Reshaping a nanobody against a Bacillales thioesterase domain

The target is a thioesterase domain-containing protein from Bacillales, possibly a single domain of a larger chain. The binder is a nanobody of 118 residues, numbered sequentially and not by an antibody scheme.

Target sequence: MSLIEKYEAIPYWKLIGIKVGSLEENSARIQLKIHDDLLNGNNILHGGVVTTFLDAVMGINLKLNIGEANYATISLTTQFLKAVKQGETIYATAERVHTGRSIASMEGRIFNQNGDLIGVGLGSFKISQPK

Starting nanobody: EVQLVESGGGLVQAGGSLRLSCAASGSISNVLVMRWYRQAPGKQRELVASINILGSTNYVDSVKGRFTISRDNAENTLYLQMNSLKPEDTAVYYCWDLRLTPRGSEYWGQGTQVTVSS

Computed backbone of the complex, before any changes:
Amino acid sequence: MSLIEKYEAIPYWKLIGIKVGSLEENSARIQLKIHDDLLNGNNILHGGVVTTFLDAVMGINLKLNIGEANYATISLTTQFLKAVKQGETIYATAERVHTGRSIASMEGRIFNQNGDLIGVGLGSFKISQPK
Amino acid sequence: EVQLVESGGGLVQAGGSLRLSCAASGSISNVLVMRWYRQAPGKQRELVASINILGSTNYVDSVKGRFTISRDNAENTLYLQMNSLKPEDTAVYYCWDLRLTPRGSEYWGQGTQVTVSS
């Protein structure tokens, strides 16, 4: 099973429809085509899905840089900058902006298919060594 | 470092054609959006055409039907085919791309002059 297939088989990724768009040695980009099950009552992309997408992109990018270590989300802050409609596709990337002994801070950015910035997030993750 | 290098500009009579090229120093397969902008003397830089990673294109109204944007991922090159050129198309044309990297994803070319004489 390819690394891409492994991530795309994560149950919540499957449920939402998140795909890996690019996977390089030290970075990953993810994407999501917005179907109607992801909308809120105003027929725009649900804010919870935006936050989920940020958590996903931060997590995969953190994992690529911590090897065998495990991680868990501690906190995640989302800024909603532009509404997204059904049929659009969104893309995200993330970077680590600070590393303590066992806590990493990540920044994530989401763009639509036209390059508009639709969301930004900051997250904190606990890193724990295996065994 | 990403480099974008435009070529194909020059002097052409009204009604003529030019094809602009923008060669990228690396793969463009995963570039999110590529665009052509232009700037005429004394004017603000304006969007001319865009093509996204899905292949969808958009054009400013003044060039629709005359200009065609395309990308060749195998050659890492963006093109602008410009037909039925008019004097008002005279400008410096810039290539631009958006790559999703942690620290800044916009890259600009140096520009190529297009001059359309009447």

The site is a face of target strands bearing Arg29, Thr89, Tyr91, Thr93 and Phe111, bordered by loops around Glu25 and from Gln113 to Gly115. Every structure and outcome here comes from computation, and nothing is measured in an assay. Each candidate is made from the running best and compared with it.

What happens with Leu100Ser? In the binder's CDR3, Leu100 rests against the target's Arg29, Tyr91, Thr93 and Phe111. The candidate underperforms in silico, and its placement becomes uncertain. Serine is probably too small and polar to cover the surface that leucine buries.

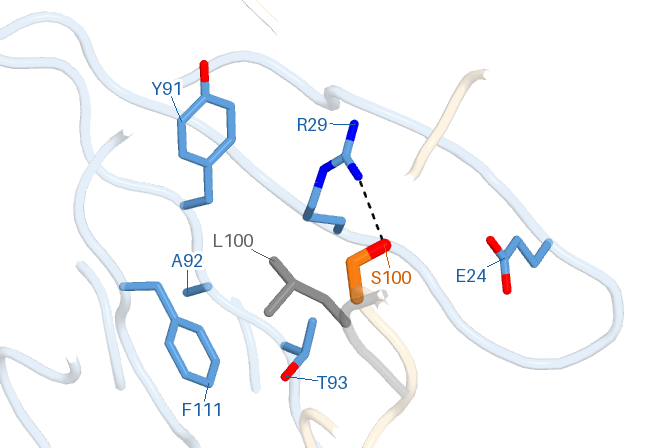
Leu100Ser near target Arg29, Tyr91, Thr93 and Phe111, with the old side chain gray, the new one orange and target residues blue. Dashes in these pictures mark polar contacts in a single prediction; some don't hold up in repeat predictions, and the text doesn't count them.

What if Leu100Ser comes with Asn52Thr? Leu100 covers that same patch, while Asn52 in CDR2 only grazes target Gln113 and Asn114. Predicted binding is reduced, with no dependable pose. The serine is unfavorable by itself, so this says little about threonine.

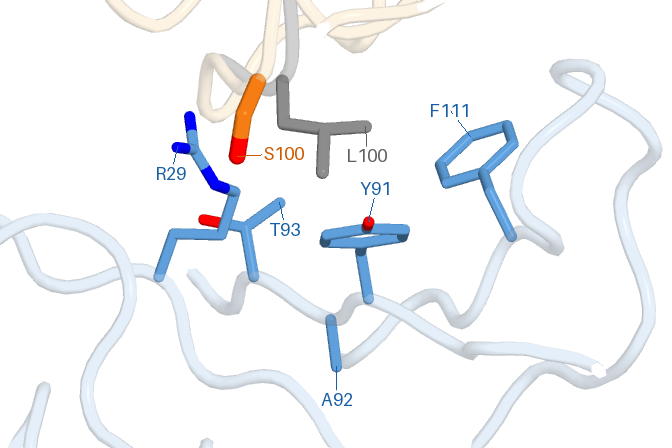
Leu100Ser, overlaid on the earlier pose, beside target Arg29, Tyr91, Thr93 and Phe111.

How does Val33Tyr fare? The binder's Val33, in CDR1, sits against target Asn114. This candidate is expected to be a weaker binder. It cannot be placed reliably, but a large ring may simply not fit beside the target loop.

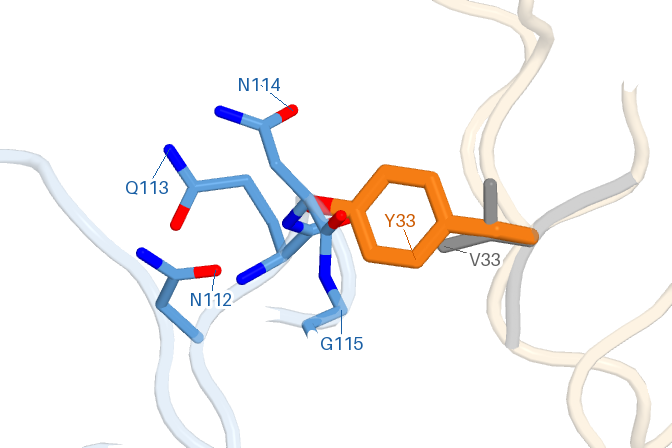
Val33Tyr, overlaid on the earlier pose, beside target Asn112 through Gly115.

What about Leu100Met, at the binder position touching target Arg29, Tyr91, Thr93 and Phe111? Predicted binding is about unchanged, although the pose is uncertain, and leucine stays. Methionine is nonpolar and similar in size, which may explain why it is tolerated where serine is not.

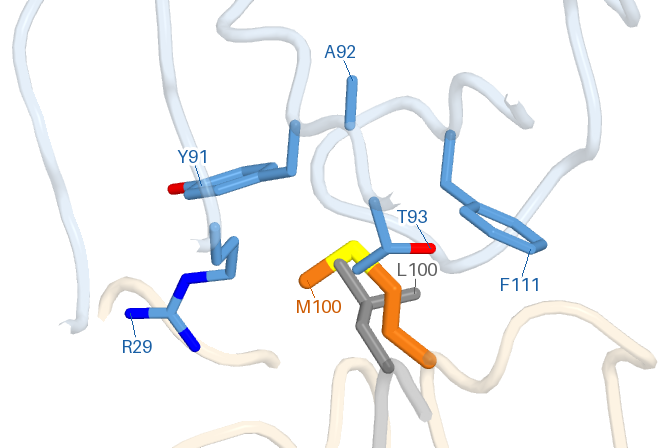
Leu100Met beside target Arg29, Tyr91, Thr93 and Phe111.

What does Asn52His do, given the binder asparagine's light contact with target Gln113 and Asn114? It underperforms in silico and yields no trustworthy pose. Perhaps the ring crowds the loop, though there are no contacts to confirm it.

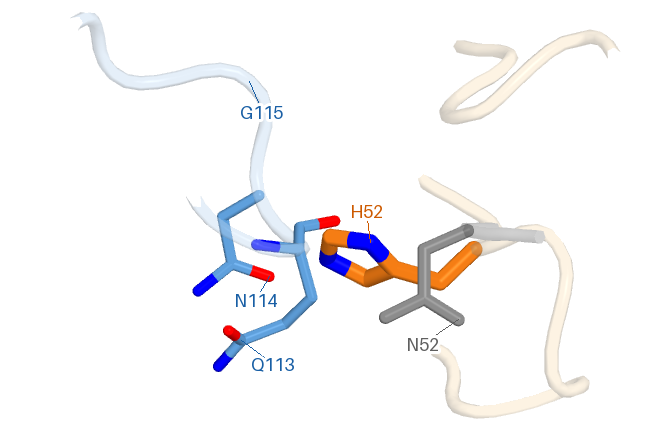
Asn52His, overlaid on the earlier pose, near target Gln113, Asn114 and Gly115.

And Ile53Gln, where the binder's CDR2 isoleucine leans on target Tyr91? Predicted binding holds about level, so isoleucine remains. The glutamine hydrogen-bonds to target Arg29, and that bond plausibly offsets the lost packing.

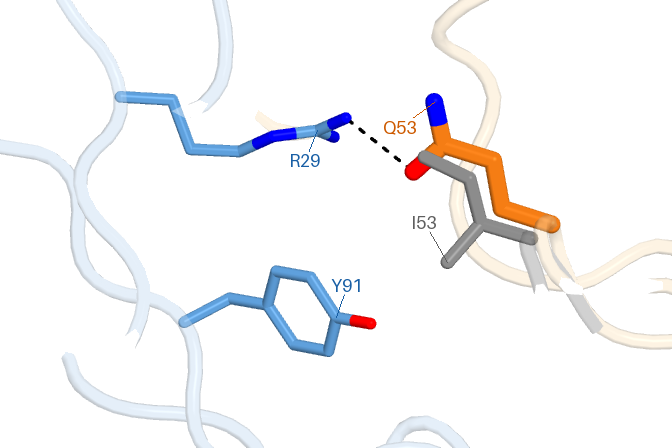
Ile53Gln with target Arg29 and Tyr91.

What follows from Leu54Glu? The binder's Leu54, also in CDR2, only brushes target Tyr91. The candidate outperforms in silico and becomes the running best. Glutamate forms a hydrogen bond with Tyr91, suggesting that this position gains more from a polar partner than from a loosely placed hydrocarbon.

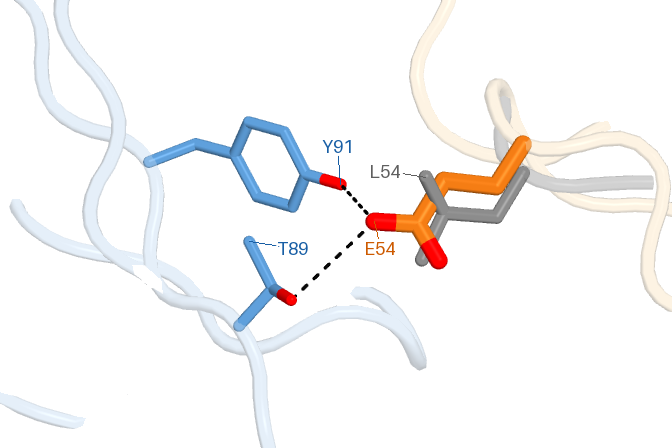
Leu54Glu with target Thr89 and Tyr91.

What about Asn52Pro together with Leu100Tyr? The binder's Asn52 just reaches target Gln113, and Leu100 lies on Arg29, Tyr91, Thr93 and Phe111. Predicted binding is sharply reduced, and no reliable pose emerges. Proline could distort CDR2 and tyrosine could overfill the leucine's space, but their effects cannot be separated.

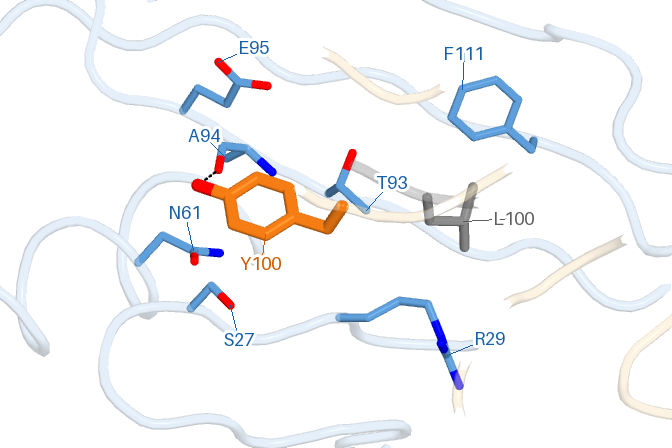
Leu100Tyr among target Ser27, Arg29, Thr93 and Phe111.

How do Leu32Phe and Asn52Ile work together? Leu32 in the binder's CDR1 contacts target Tyr91, while Asn52 skims Gln113. The pair underperforms in silico. The pose shifts, with Phe32 meeting target Arg29, Tyr91 and Phe111, and Ile52 meeting Tyr91. Binder Arg35 gains a salt bridge to Asp116 and a hydrogen bond to the Gly115 backbone. Meanwhile, binder Val33 trades Asn114 for Gly115, Leu98 leaves Gly115, and Leu100 leaves Arg29. The new arrangement apparently does not repay what it disturbs.

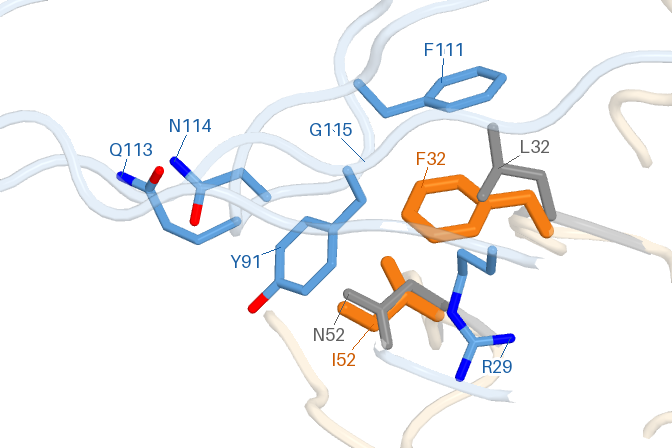
Leu32Phe and Asn52Ile, with the old binder overlaid on the new pose, near target Arg29, Tyr91 and Phe111.

What happens with Glu54Asp, where the binder's glutamate hydrogen-bonds to target Tyr91? A weaker binder is expected. Aspartate makes no lasting target contact, although binder Pro102 picks up Ala94. The charge is the same and the side chain is one carbon shorter, so reach is the likely issue.

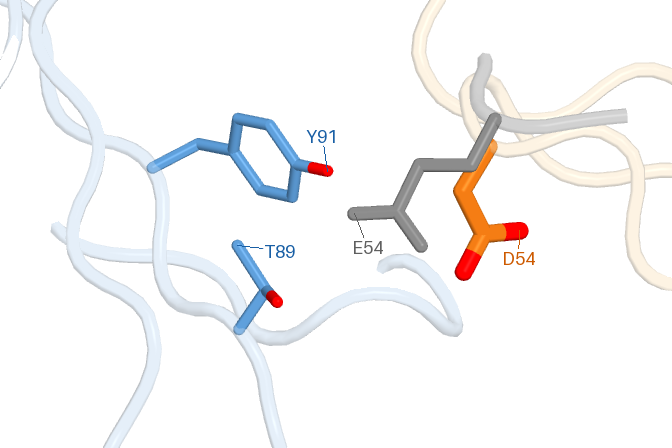
Glu54Asp with target Thr89 and Tyr91.

What does Leu32Phe do alone, replacing the binder leucine that touches target Tyr91? Predicted binding is reduced. The ring contacts Tyr91, Phe111 and the stretch from Asn112 to Gly115, so lost contact is not the explanation. Its bulk may sit awkwardly against the loop.

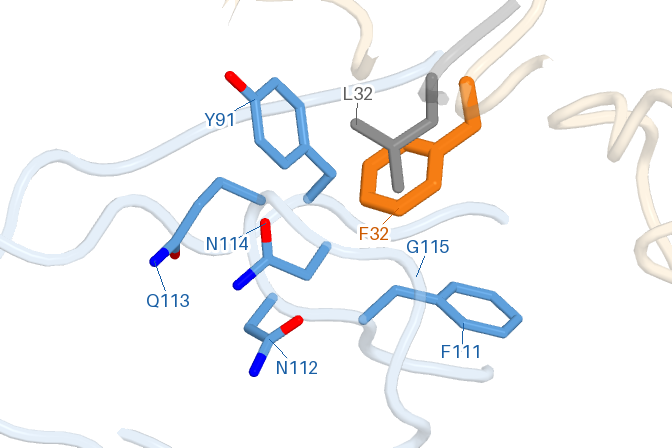
Leu32Phe with target Tyr91, Phe111 and Asn112 through Gly115.

What comes of Thr101Ile with Pro102Arg? In the binder's CDR3, Thr101 has no consistent target contact, and Pro102 rests on target Glu95. The candidate is expected to be a stronger binder, and both swaps carry forward. Ile101 grazes target Glu24, Ser27 and Thr93. Arg102 keeps the Glu95 contact, while its backbone hydrogen-bonds to Thr93 and to the backbone of Ala94. Binder Arg103 also settles against target Arg109, despite their like charges. Removing proline frees a backbone NH, which may help the loop pair with the strand, but neither swap is tested alone.

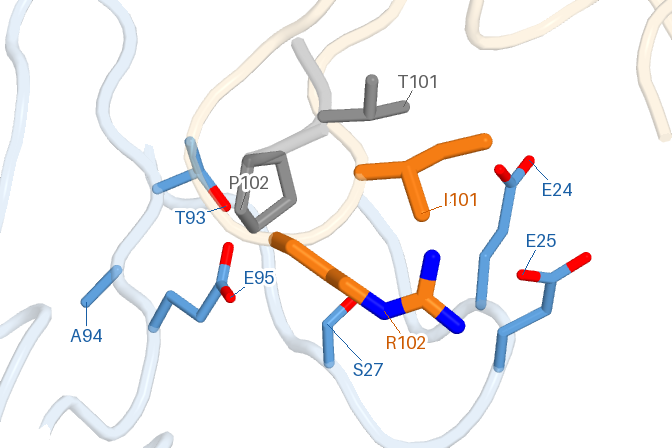
Thr101Ile and Pro102Arg near target Glu24, Glu25, Ser27, Thr93, Ala94 and Glu95.

How about Gly104Ala, where the binder's CDR3 glycine hardly meets target Thr93? Predicted binding is improved, making this the running best. The new methyl group lies against target Phe111 and may both fill a gap and steady the loop. Binder Ile101 and Arg102 gain contacts with Glu25, and Asn30 gains a backbone hydrogen bond to Arg29. In exchange, Leu32 loses Phe111, Arg102 loses its Ala94 bond, and Arg103 loses a salt bridge to target Glu107.

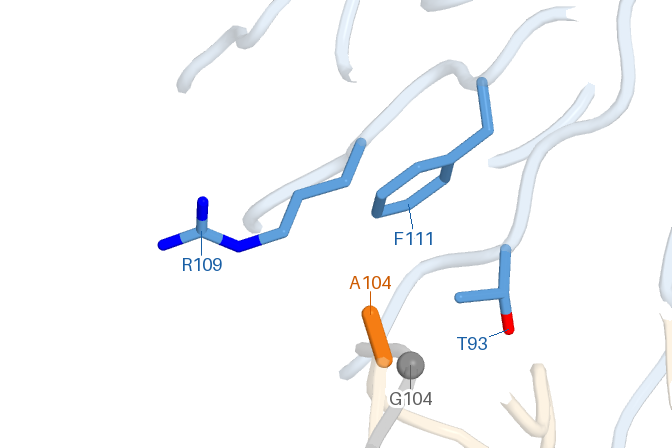
Gly104Ala with target Thr93, Arg109 and Phe111.

What is the effect of Leu32Asp, at the binder position resting on target Tyr91? It underperforms badly in silico, leaving the pose unresolved. Burying a charge against an aromatic face is probably costly, even with target Arg29 nearby.

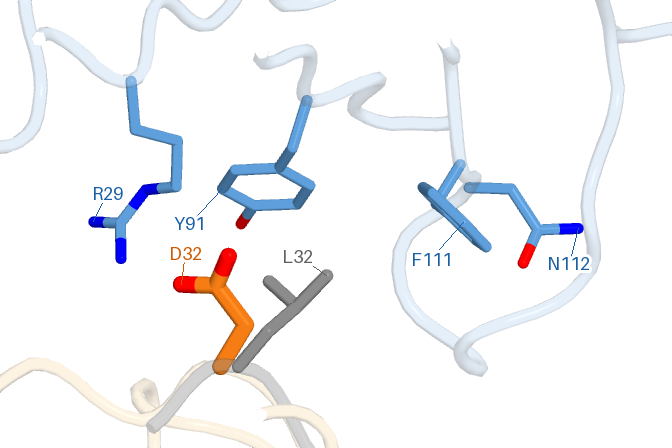
Leu32Asp, overlaid on the earlier pose, near target Arg29, Tyr91 and Phe111.

What about Leu32Ile with Asn58Ser? The binder's Leu32 lies on target Tyr91, and Asn58 in CDR2 makes marginal contact with Asn114. This candidate outperforms in silico, and both swaps are kept. Ile32 touches Arg29 as well as Tyr91, while Ser58 has no stable target partner. Isoleucine may fit well by staying nonpolar without phenylalanine's bulk, though the serine could share the credit.

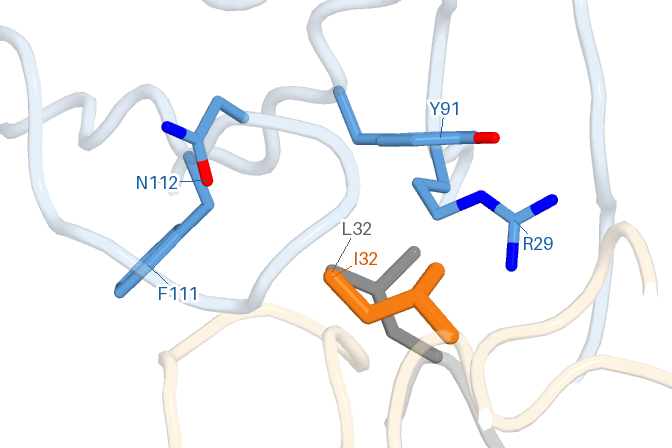
Leu32Ile with target Arg29, Tyr91, Phe111 and Asn112.

How does Val33Thr fare, replacing the binder valine against target Asn114? It is expected to be a much weaker binder. Threonine keeps that contact and hydrogen-bonds to the backbone of Gln113 and Gly115, while binder Asn52 loses its own bond to the Gln113 backbone and merely rests on that residue. The hydroxyl may compete with Asn52 or be costly to bury, but the contacts do not explain so large a drop.

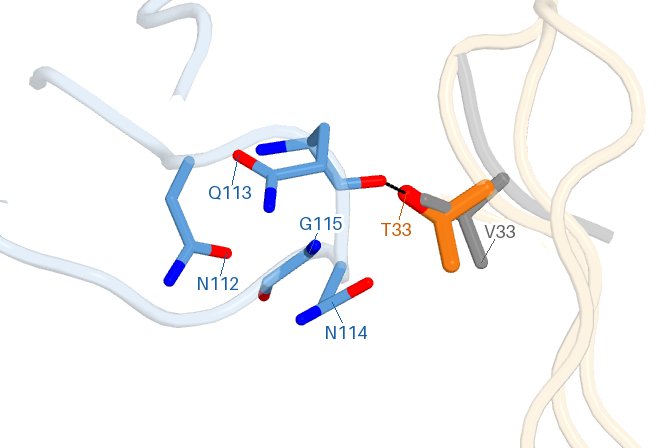
Val33Thr beside target Asn112 through Gly115.

The best design overall carries Leu32Ile, Leu54Glu, Asn58Ser, Thr101Ile, Pro102Arg and Gly104Ala. It far outperforms the start in silico, and its interface is predicted with confidence.

Final nanobody: EVQLVESGGGLVQAGGSLRLSCAASGSISNVIVMRWYRQAPGKQRELVASINIEGSTSYVDSVKGRFTISRDNAENTLYLQMNSLKPEDTAVYYCWDLRLIRRASEYWGQGTQVTVSS

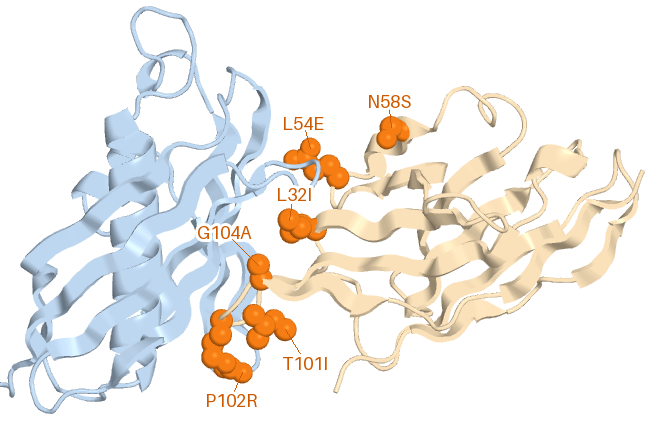
The final complex, with the target pale blue, the binder pale orange and side chains that differ from the start as orange spheres.

The predictions favor a nonpolar core of modest side chains over the target's Arg29, Tyr91, Thr93 and Phe111. On the binder, that means leucine at 100, where methionine is tolerated, isoleucine at 32 and alanine at 104. Binder Leu98 and Ile53 add packing, although glutamine serves about equally at 53. Against the target loop from Gln113 to Gly115, they favor keeping binder Val33, with Arg35 and Asn52 hydrogen-bonding to the target backbone.

At the edges, the predictions favor polar groups with reach. Binder position 54 suits glutamate, which bonds to target Thr89 in the final model. Ile101 and Arg102 are favored as a pair, with isoleucine against target Glu24 and Glu25, and arginine forming a salt bridge to Glu25 while its backbone pairs with Ala94 and Glu95. The choices to avoid on the binder are serine at 100, phenylalanine or aspartate at 32, tyrosine or threonine at 33, histidine at 52, aspartate at 54, and the combination of Pro52 with Tyr100.